# Shaping a nanobody against MPT53

The target is MPT53, a soluble secreted antigen of Mycobacterium tuberculosis. The site of interest spans helices and loops and mixes aromatic rings and prolines with polar and charged residues.

Target sequence: DERLQFTATTLSGAPFDGASLQGKPAVLWFWTPWCPFCNAEAPSLSQVAAANPAVTFVGIATRADVGAMQSFVSKYNLNFTNLNDADGVIWARYNVPWQPAFVFYRADGTSTFVNNPTAAMSQDELSGRVAALTS

Starting nanobody (VHH): EVQLLESGGGEVQPGGSLRLSCAASGFTLSRYIMSWYRQAPGKQREWVSVISPKGNIAYAESVKGRFTISRDNAKNTLYLQMSSLRAEDTAVYYCARFDFGRPGLEIDSWGQGTLVTVKP

Computed backbone of the complex, before any changes:
């Protein structure tokens, strides 16, 4: 998938290579720290990611300063990789018009884009979509 | 001109109740995602509650079961009914409007805020 051919920096300052996700079940989650629906669904991201270690979760944050992004990660105990996309390069690569948004990658490289800016994704729906990535 | 005017803040005893209002002018409130935020002294502004045009509602965990967001479309006003108030609810409360413009949803308007103080 050409969209995974990017490099970035994590919110902890480490390098990240998008190509590392090729061939794996993965969830990309596009968020901002000020977005109400991102805040509302963040607890579900934390819980579902912890329950599904076979699936790689990567958060992709933009349109805020890095301190606010880091505070969001800490507030919701997001124990998966989150990328600093303050310049919006990865968001543009995926044509994400507004937050929150998800890309669900299957191991065969196919993906599903989910973008509902007017509601949080429920934990049950997120769990179901993640379970489908490994079946 | 878009304006948001909060009111209804004040001092209250623990366990008490207040209703905050956010009167909107210059736009139709029910066509926008509307939110409440709050900022306690020395802390970052934090999200409290949101209502979407279709009526989808969400709350921060710290206020679930105690706060209720609503709107009155005829009065073009957003409300936050707060009950079972605690000392940690002391903050300036702001309403915010989100623009559906591109790219991305962003807060494009804030009110000036209304202070809620929960006394010891």
């Amino acid at each position: 998938d050409e969209r995974l051919q990017f490099t970035a920096t994590t919110l902890s300052g480490a390098p990240f290579d998008g190509a590392s996700l090729q061939g794996k079940p993965a969830v990309l989650w596009f968020w901002t720290p000020w977005c109400p629906f991102c805040n509302a669904e963040a607890p579900s991201l934390s819980q579902v990611a912890a329950a599904n270690p076979a699936v790689t979760f990567v958060g992709i944050a933009t349109r805020a300063d890095v301190g606010a992004m880091q505070s969001f990660v800490s507030k919701y105990n997001l124990n998966f990789t989150n990328l600093n996309d303050a310049d919006g390069v990865i968001w543009a690569r995926y044509n994400v018009p507004w937050q929150p948004a998800f890309v669900f990658y299957r191991a065969d490289g196919t993906s599903t884009f989910v973008n509902n800016p007017t509601a949080a994704m429920s934990q049950d729906e997120l769990s179901g979509r993640v379970a489908a990535l490994t079946s | 001109e878009v304006q948001l005017l909060e009111s209804g803040g004040g001092e209250v005893q623990p366990g008490g109740s207040l209703r905050l209002s956010c009167a909107a002018s210059g736009f139709t409130l029910s066509r926008y995602i509307m939110s409440w935020y709050r900022q306690a002294p020395g802390k970052q502004r934090e999200w409290v509650s949101v209502i979407s045009p279709k009526g989808n509602i969400a709350y921060a965990e710290s206020v679930k079961g105690r706060f209720t967001i609503s709107r009155d479309n005829a009065k073009n006003t957003l409300y936050l009914q707060m009950s079972s108030l605690r000392a940690e609810d002391t903050a300036v409360y702001y309403c915010a409007r989100f623009d559906f413009g591109r790219p991305g949803l962003e807060i494009d308007s804030w009110g000036q805020g209304t202070l809620v103080t929960v006394k010891p």

Numbering is sequential along each chain. At the start, the binder's framework Trp47 rests on target Pro36, Asn39 and Ala40, its Tyr37 hydrogen-bonds to the backbone of target Trp34, and its Glu46 forms a salt bridge with target Lys75. The CDR loops add contacts around target Trp34, Pro36, Phe37, Gln99 and Thr118.

Structures and outcomes are computed rather than measured, with each swap judged by how a prediction rates the interface. Each mutant is compared with the template, the best design so far.

## 1. S52T/A58L/F98H/L105F

S52T/A58L/F98H/L105F ranks higher and becomes the template. In CDR2, Thr52 and Leu58 pack against target Phe37, where their smaller predecessors hardly reached the target. In CDR3, His98 keeps target Pro36 but lets go of Trp34, while Phe105 trades a backbone hydrogen bond to target Gln99 for packing on Pro117 and Thr118. Better nonpolar coverage may explain the gain, though no single swap can take the credit.

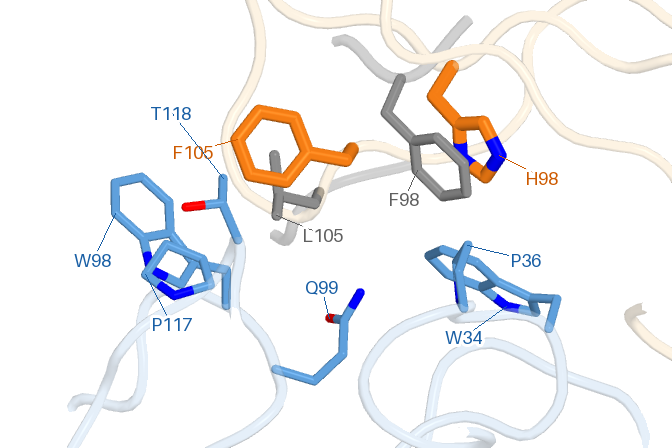
L105F and F98H near target Trp34, Pro36, Pro117 and Thr118, with old side chains gray, new ones orange and target residues blue. Each close-up shows one of several predicted models, with close polar atoms joined by dashes; some don't hold up in repeat predictions, and the text doesn't count them.

## 2. V50M

V50M ranks far lower and is dropped. Val50 in CDR2 sits against target Pro36, and with methionine there the binder cannot be placed reliably. The longer side chain probably overfills a snug space.

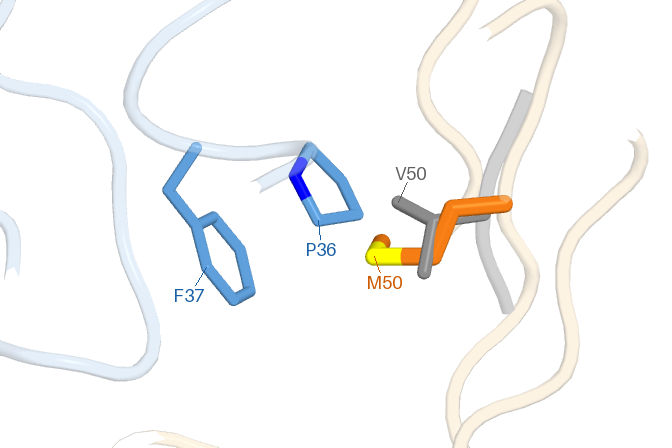
V50M beside target Pro36 and Phe37.

## 3. E106G

With E106G the design ranks lower, so Glu106 stays. This CDR3 residue lies against target Trp34 and forms a salt bridge with target Arg63, whereas glycine only grazes target Trp34 and Trp98. Binder Phe100 gains contacts, but Gly104 loses its backbone hydrogen bond to target Gln99. Either the missing side chain or a floppier loop could be responsible.

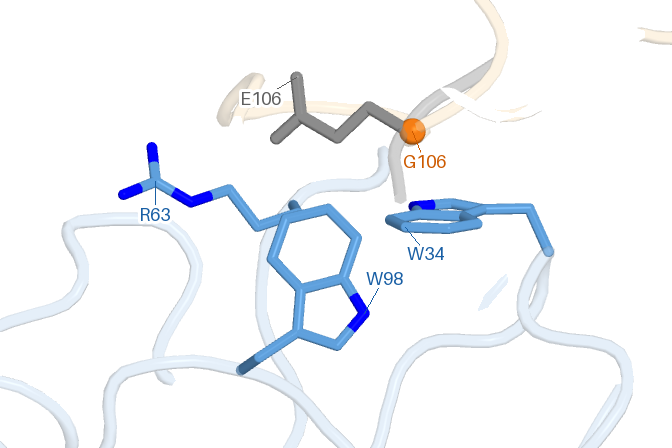
E106G with target Trp34, Arg63 and Trp98.

## 4. P103L

P103L ranks about level with the template and is not kept. Proline at this CDR3 position leans on target Trp98, while leucine makes a backbone hydrogen bond to target Arg63. Other contacts come and go, and the exchanges appear to cancel.

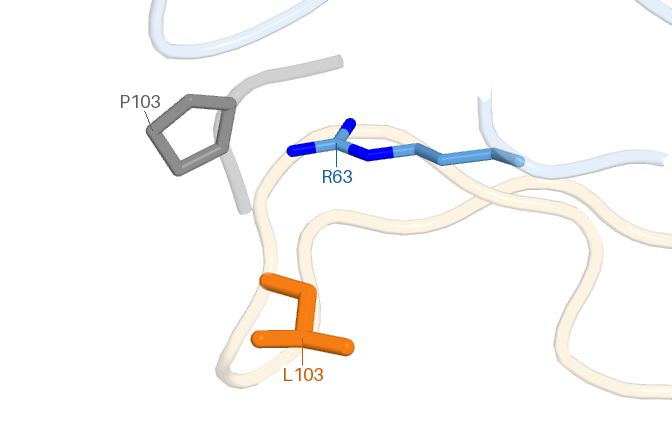
P103L near target Arg63, with the old binder laid onto the new pose.

## 5. F100L

F100L ranks slightly higher and is carried forward. Neither side chain at this CDR3 position holds a steady contact with the target, so the contacts do not explain the small gain.

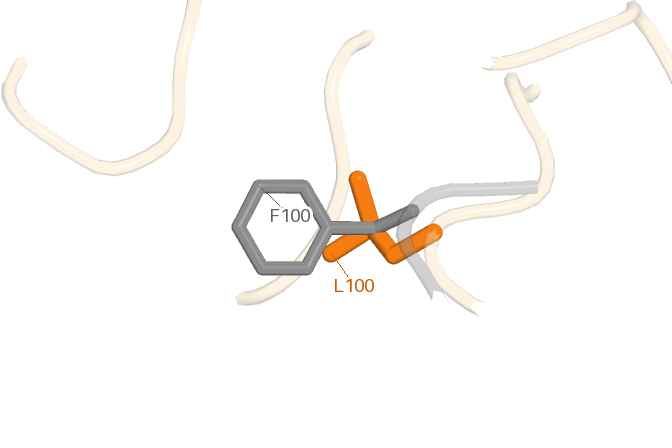
F100L, with no target residue close enough to draw.

## 6. G104Q

A slightly lower rank follows G104Q, and Gly104 remains in CDR3. Glutamine preserves the backbone hydrogen bond to target Gln99 and adds packing on target Trp98, while framework Gln44 leaves target Ser71. The added contact brings no benefit, perhaps because glycine suits the loop's shape better.

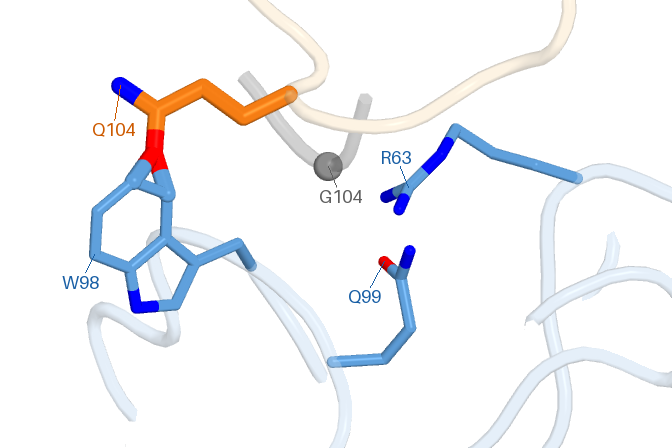
G104Q among target Arg63, Trp98 and Gln99.

## 7. F105Y

F105Y leaves the rank essentially unchanged, and the template keeps Phe105. Either ring at this CDR3 position packs against target Thr118, so the added hydroxyl seems tolerated without being useful.

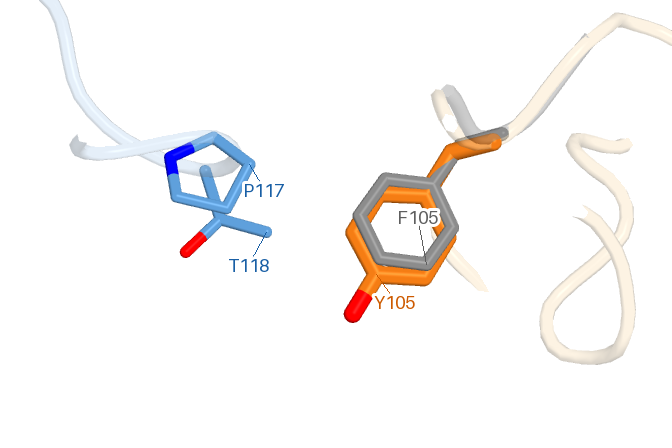
F105Y beside target Pro117 and Thr118.

## 8. S35M/L58V/G104W/E106I

S35M/L58V/G104W/E106I ranks far lower and is discarded, with no trustworthy pose to inspect. The swaps enlarge CDR1 Ser35, which skims target Pro36, and shorten CDR2 Leu58, which covers target Phe37 and Ala40. In CDR3 they put a bulky ring in place of Gly104 and remove the charge facing target Arg63. Crowding is plausible, but the cause is not isolated.

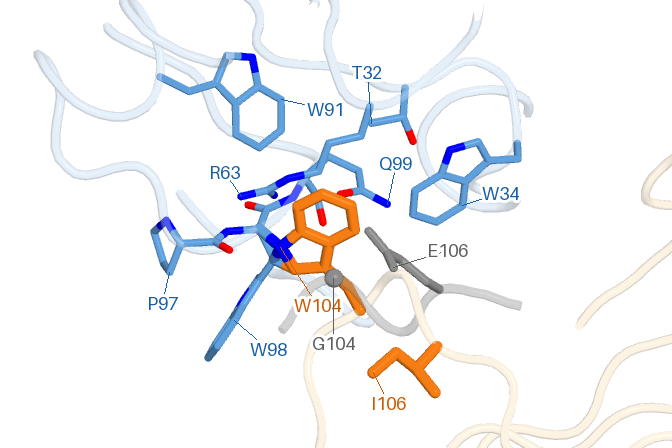
G104W and E106I near target Trp34, Arg63, Trp98 and Gln99.

## 9. S35L/P103M/G104Q/I107V

The mutant S35L/P103M/G104Q/I107V ranks far lower, and the template stands. No dependable pose emerges. In the template, binder Ser35, Pro103 and Ile107 only brush the target, and G104Q alone costs little. This mutant and the previous one both enlarge Ser35, which suggests limited room beside target Pro36 without proving it.

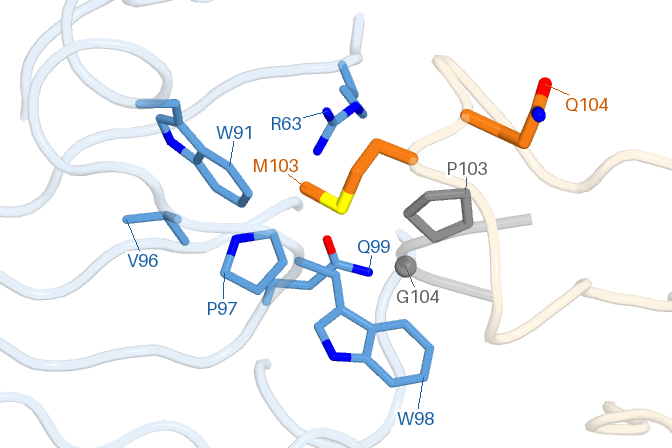
P103M and G104Q near target Arg63, Pro97, Trp98 and Gln99.

## 10. T52S

T52S ranks far lower, so Thr52 is retained. Threonine in CDR2 presses on target Phe37, while serine makes no lasting contact. The two differ by one methyl group, which implies that this small nonpolar contact with the ring matters greatly.

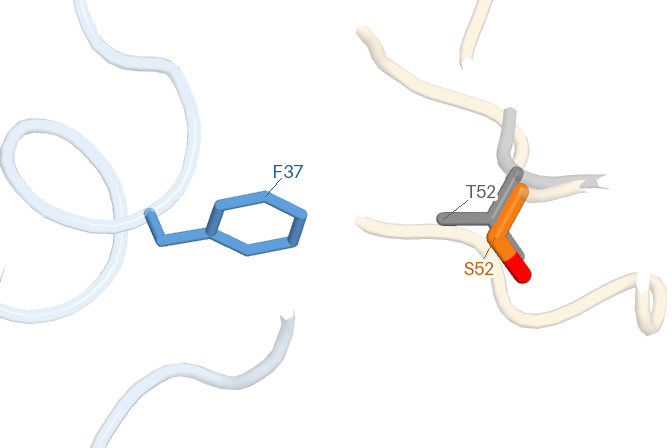
T52S beside target Phe37.

## 11. D99S

With D99S the design ranks higher and becomes the new template. Neither residue at this CDR3 position steadily touches the target, although binder Val50 gains packing on target Phe37. The effect is presumably indirect: removing a charge may let the loop settle differently.

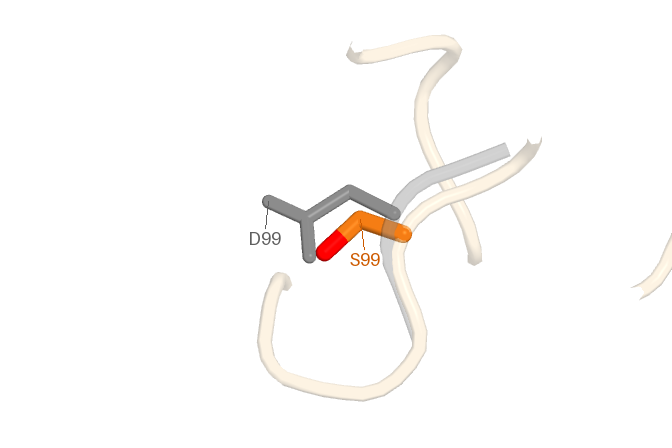
D99S, with no target residue near enough to show.

## 12. L58A/H98F/P103G/E106L

L58A/H98F/P103G/E106L ranks far lower and is set aside. In CDR2, Ala58 loses target Phe37 and scarcely reaches Ala40. In CDR3, Phe98 adds target Trp34, Gly103 remains marginal, and Leu106 touches target Trp34 and Arg63 without a salt bridge. Binder Phe105 moves from target Pro117 and Thr118 to Trp34, Arg63 and Trp91. Both the lost CDR2 packing and the rearranged CDR3 may contribute.

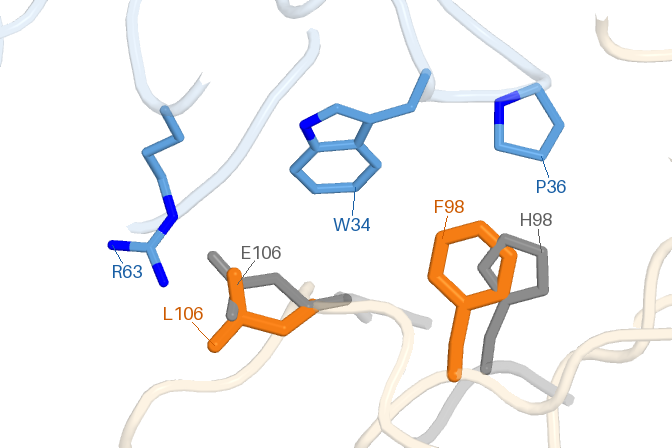
E106L and H98F with target Trp34, Pro36 and Arg63.

## 13. R31S/L58A/H98F/P103R

A far lower rank results from R31S/L58A/H98F/P103R, leaving the template as it is. CDR1 position 31 has no steady contact before or after. Binder Arg103 makes a backbone hydrogen bond to target Arg63 but brings two positive charges close together. As in the previous mutant, Ala58 gives up target Phe37 and Phe98 picks up target Trp34, so these shared swaps are suspects alongside charge repulsion.

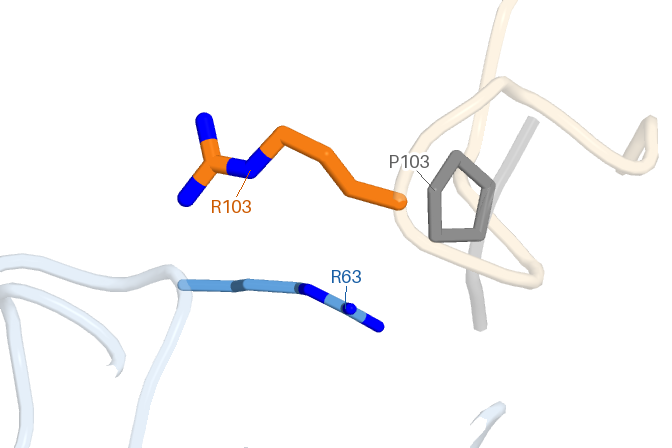
P103R near target Arg63, with the old binder laid onto the new pose.

## 14. E106A

E106A ranks about the same and is not adopted. Alanine still packs on target Trp34 but cannot pair with target Arg63, so that salt bridge appears dispensable. The drop with E106G, on an earlier template, more likely reflects glycine's flexibility or its lack of any side chain.

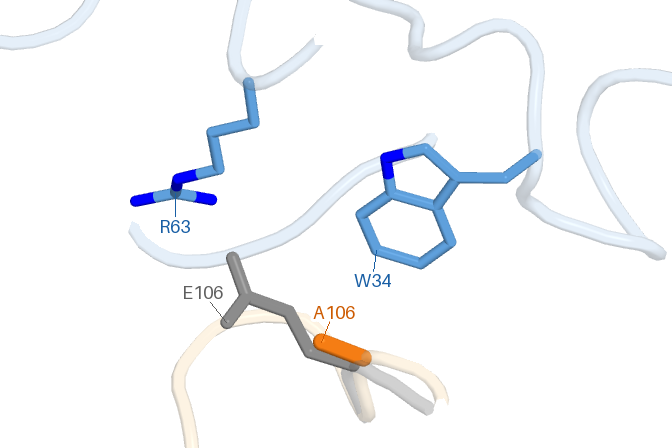
E106A beside target Trp34 and Arg63.

## 15. H98F

On its own, H98F ranks lower, and His98 stays. Phenylalanine touches target Trp34 as well as Pro36, yet binder Val50 and Thr52 come off target Phe37, and Leu58 comes off target Ala40. The larger ring seems to gain its contact at the expense of CDR2.

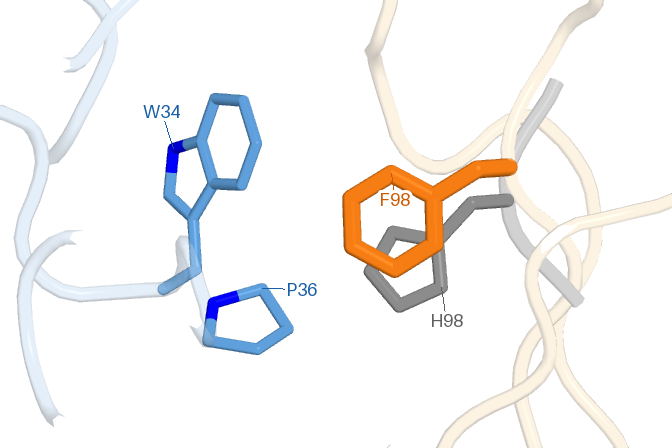
H98F with target Trp34 and Pro36.

## 16. H98M

H98M ranks lower and is not kept. Methionine meets target Pro36 as histidine does, but the binder loses the contacts of Val50 with target Phe37, Gln44 with target Ser71 and Glu106's salt bridge. Since both nonpolar replacements fall short, histidine's compact, polar ring probably fits this position better.

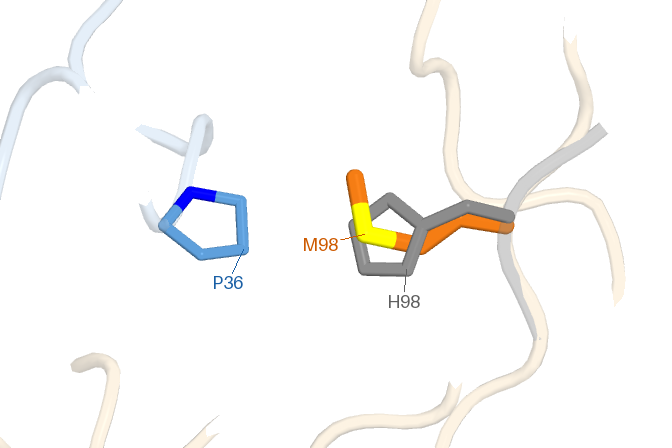
H98M beside target Pro36.

## What the predictions favor

The best design is mutant 11, which carries S52T/A58L/F98H/D99S/F100L/L105F. It ranks far higher than the start, and its interface is predicted with confidence.

Final sequence: EVQLLESGGGEVQPGGSLRLSCAASGFTLSRYIMSWYRQAPGKQREWVSVITPKGNILYAESVKGRFTISRDNAKNTLYLQMSSLRAEDTAVYYCARHSLGRPGFEIDSWGQGTLVTVKP

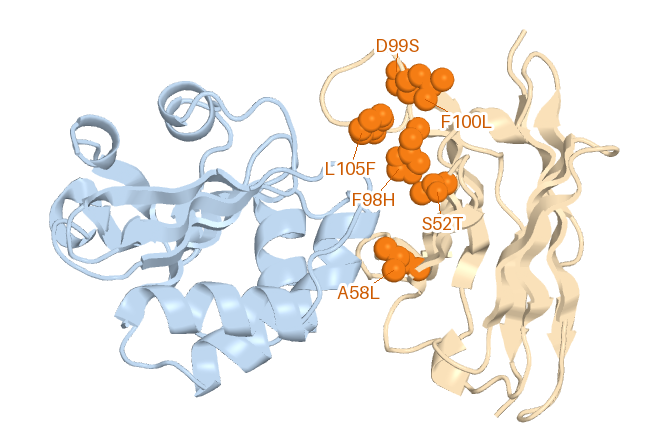
The final complex, with the target pale blue, the binder pale orange and side chains that differ from the start as orange spheres.

The predictions favor closely fitted packing around target Pro36, Phe37 and Ala40. On the binder, that means a compact valine at 50, threonine's methyl at 52, histidine at 98 and probably leucine's reach at 58. Framework Tyr37, Glu46 and Trp47 make the same contacts in the starting and final designs, though no swap tests them.

In CDR3, the favored arrangement has glycine at 104 bonding through its backbone to target Gln99, and an aromatic ring at 105 against target Thr118. Binder position 106 accepts either glutamate or alanine beside target Trp34. Away from direct contact, serine is preferred to aspartate at binder position 99, and leucine slightly to phenylalanine at 100.

On the binder, the predictions argue against methionine at 50, serine at 52, phenylalanine or methionine at 98 and glycine at 106. Bulk at binder position 35 and a positive charge near target Arg63 also look risky, although that evidence comes only from combined swaps.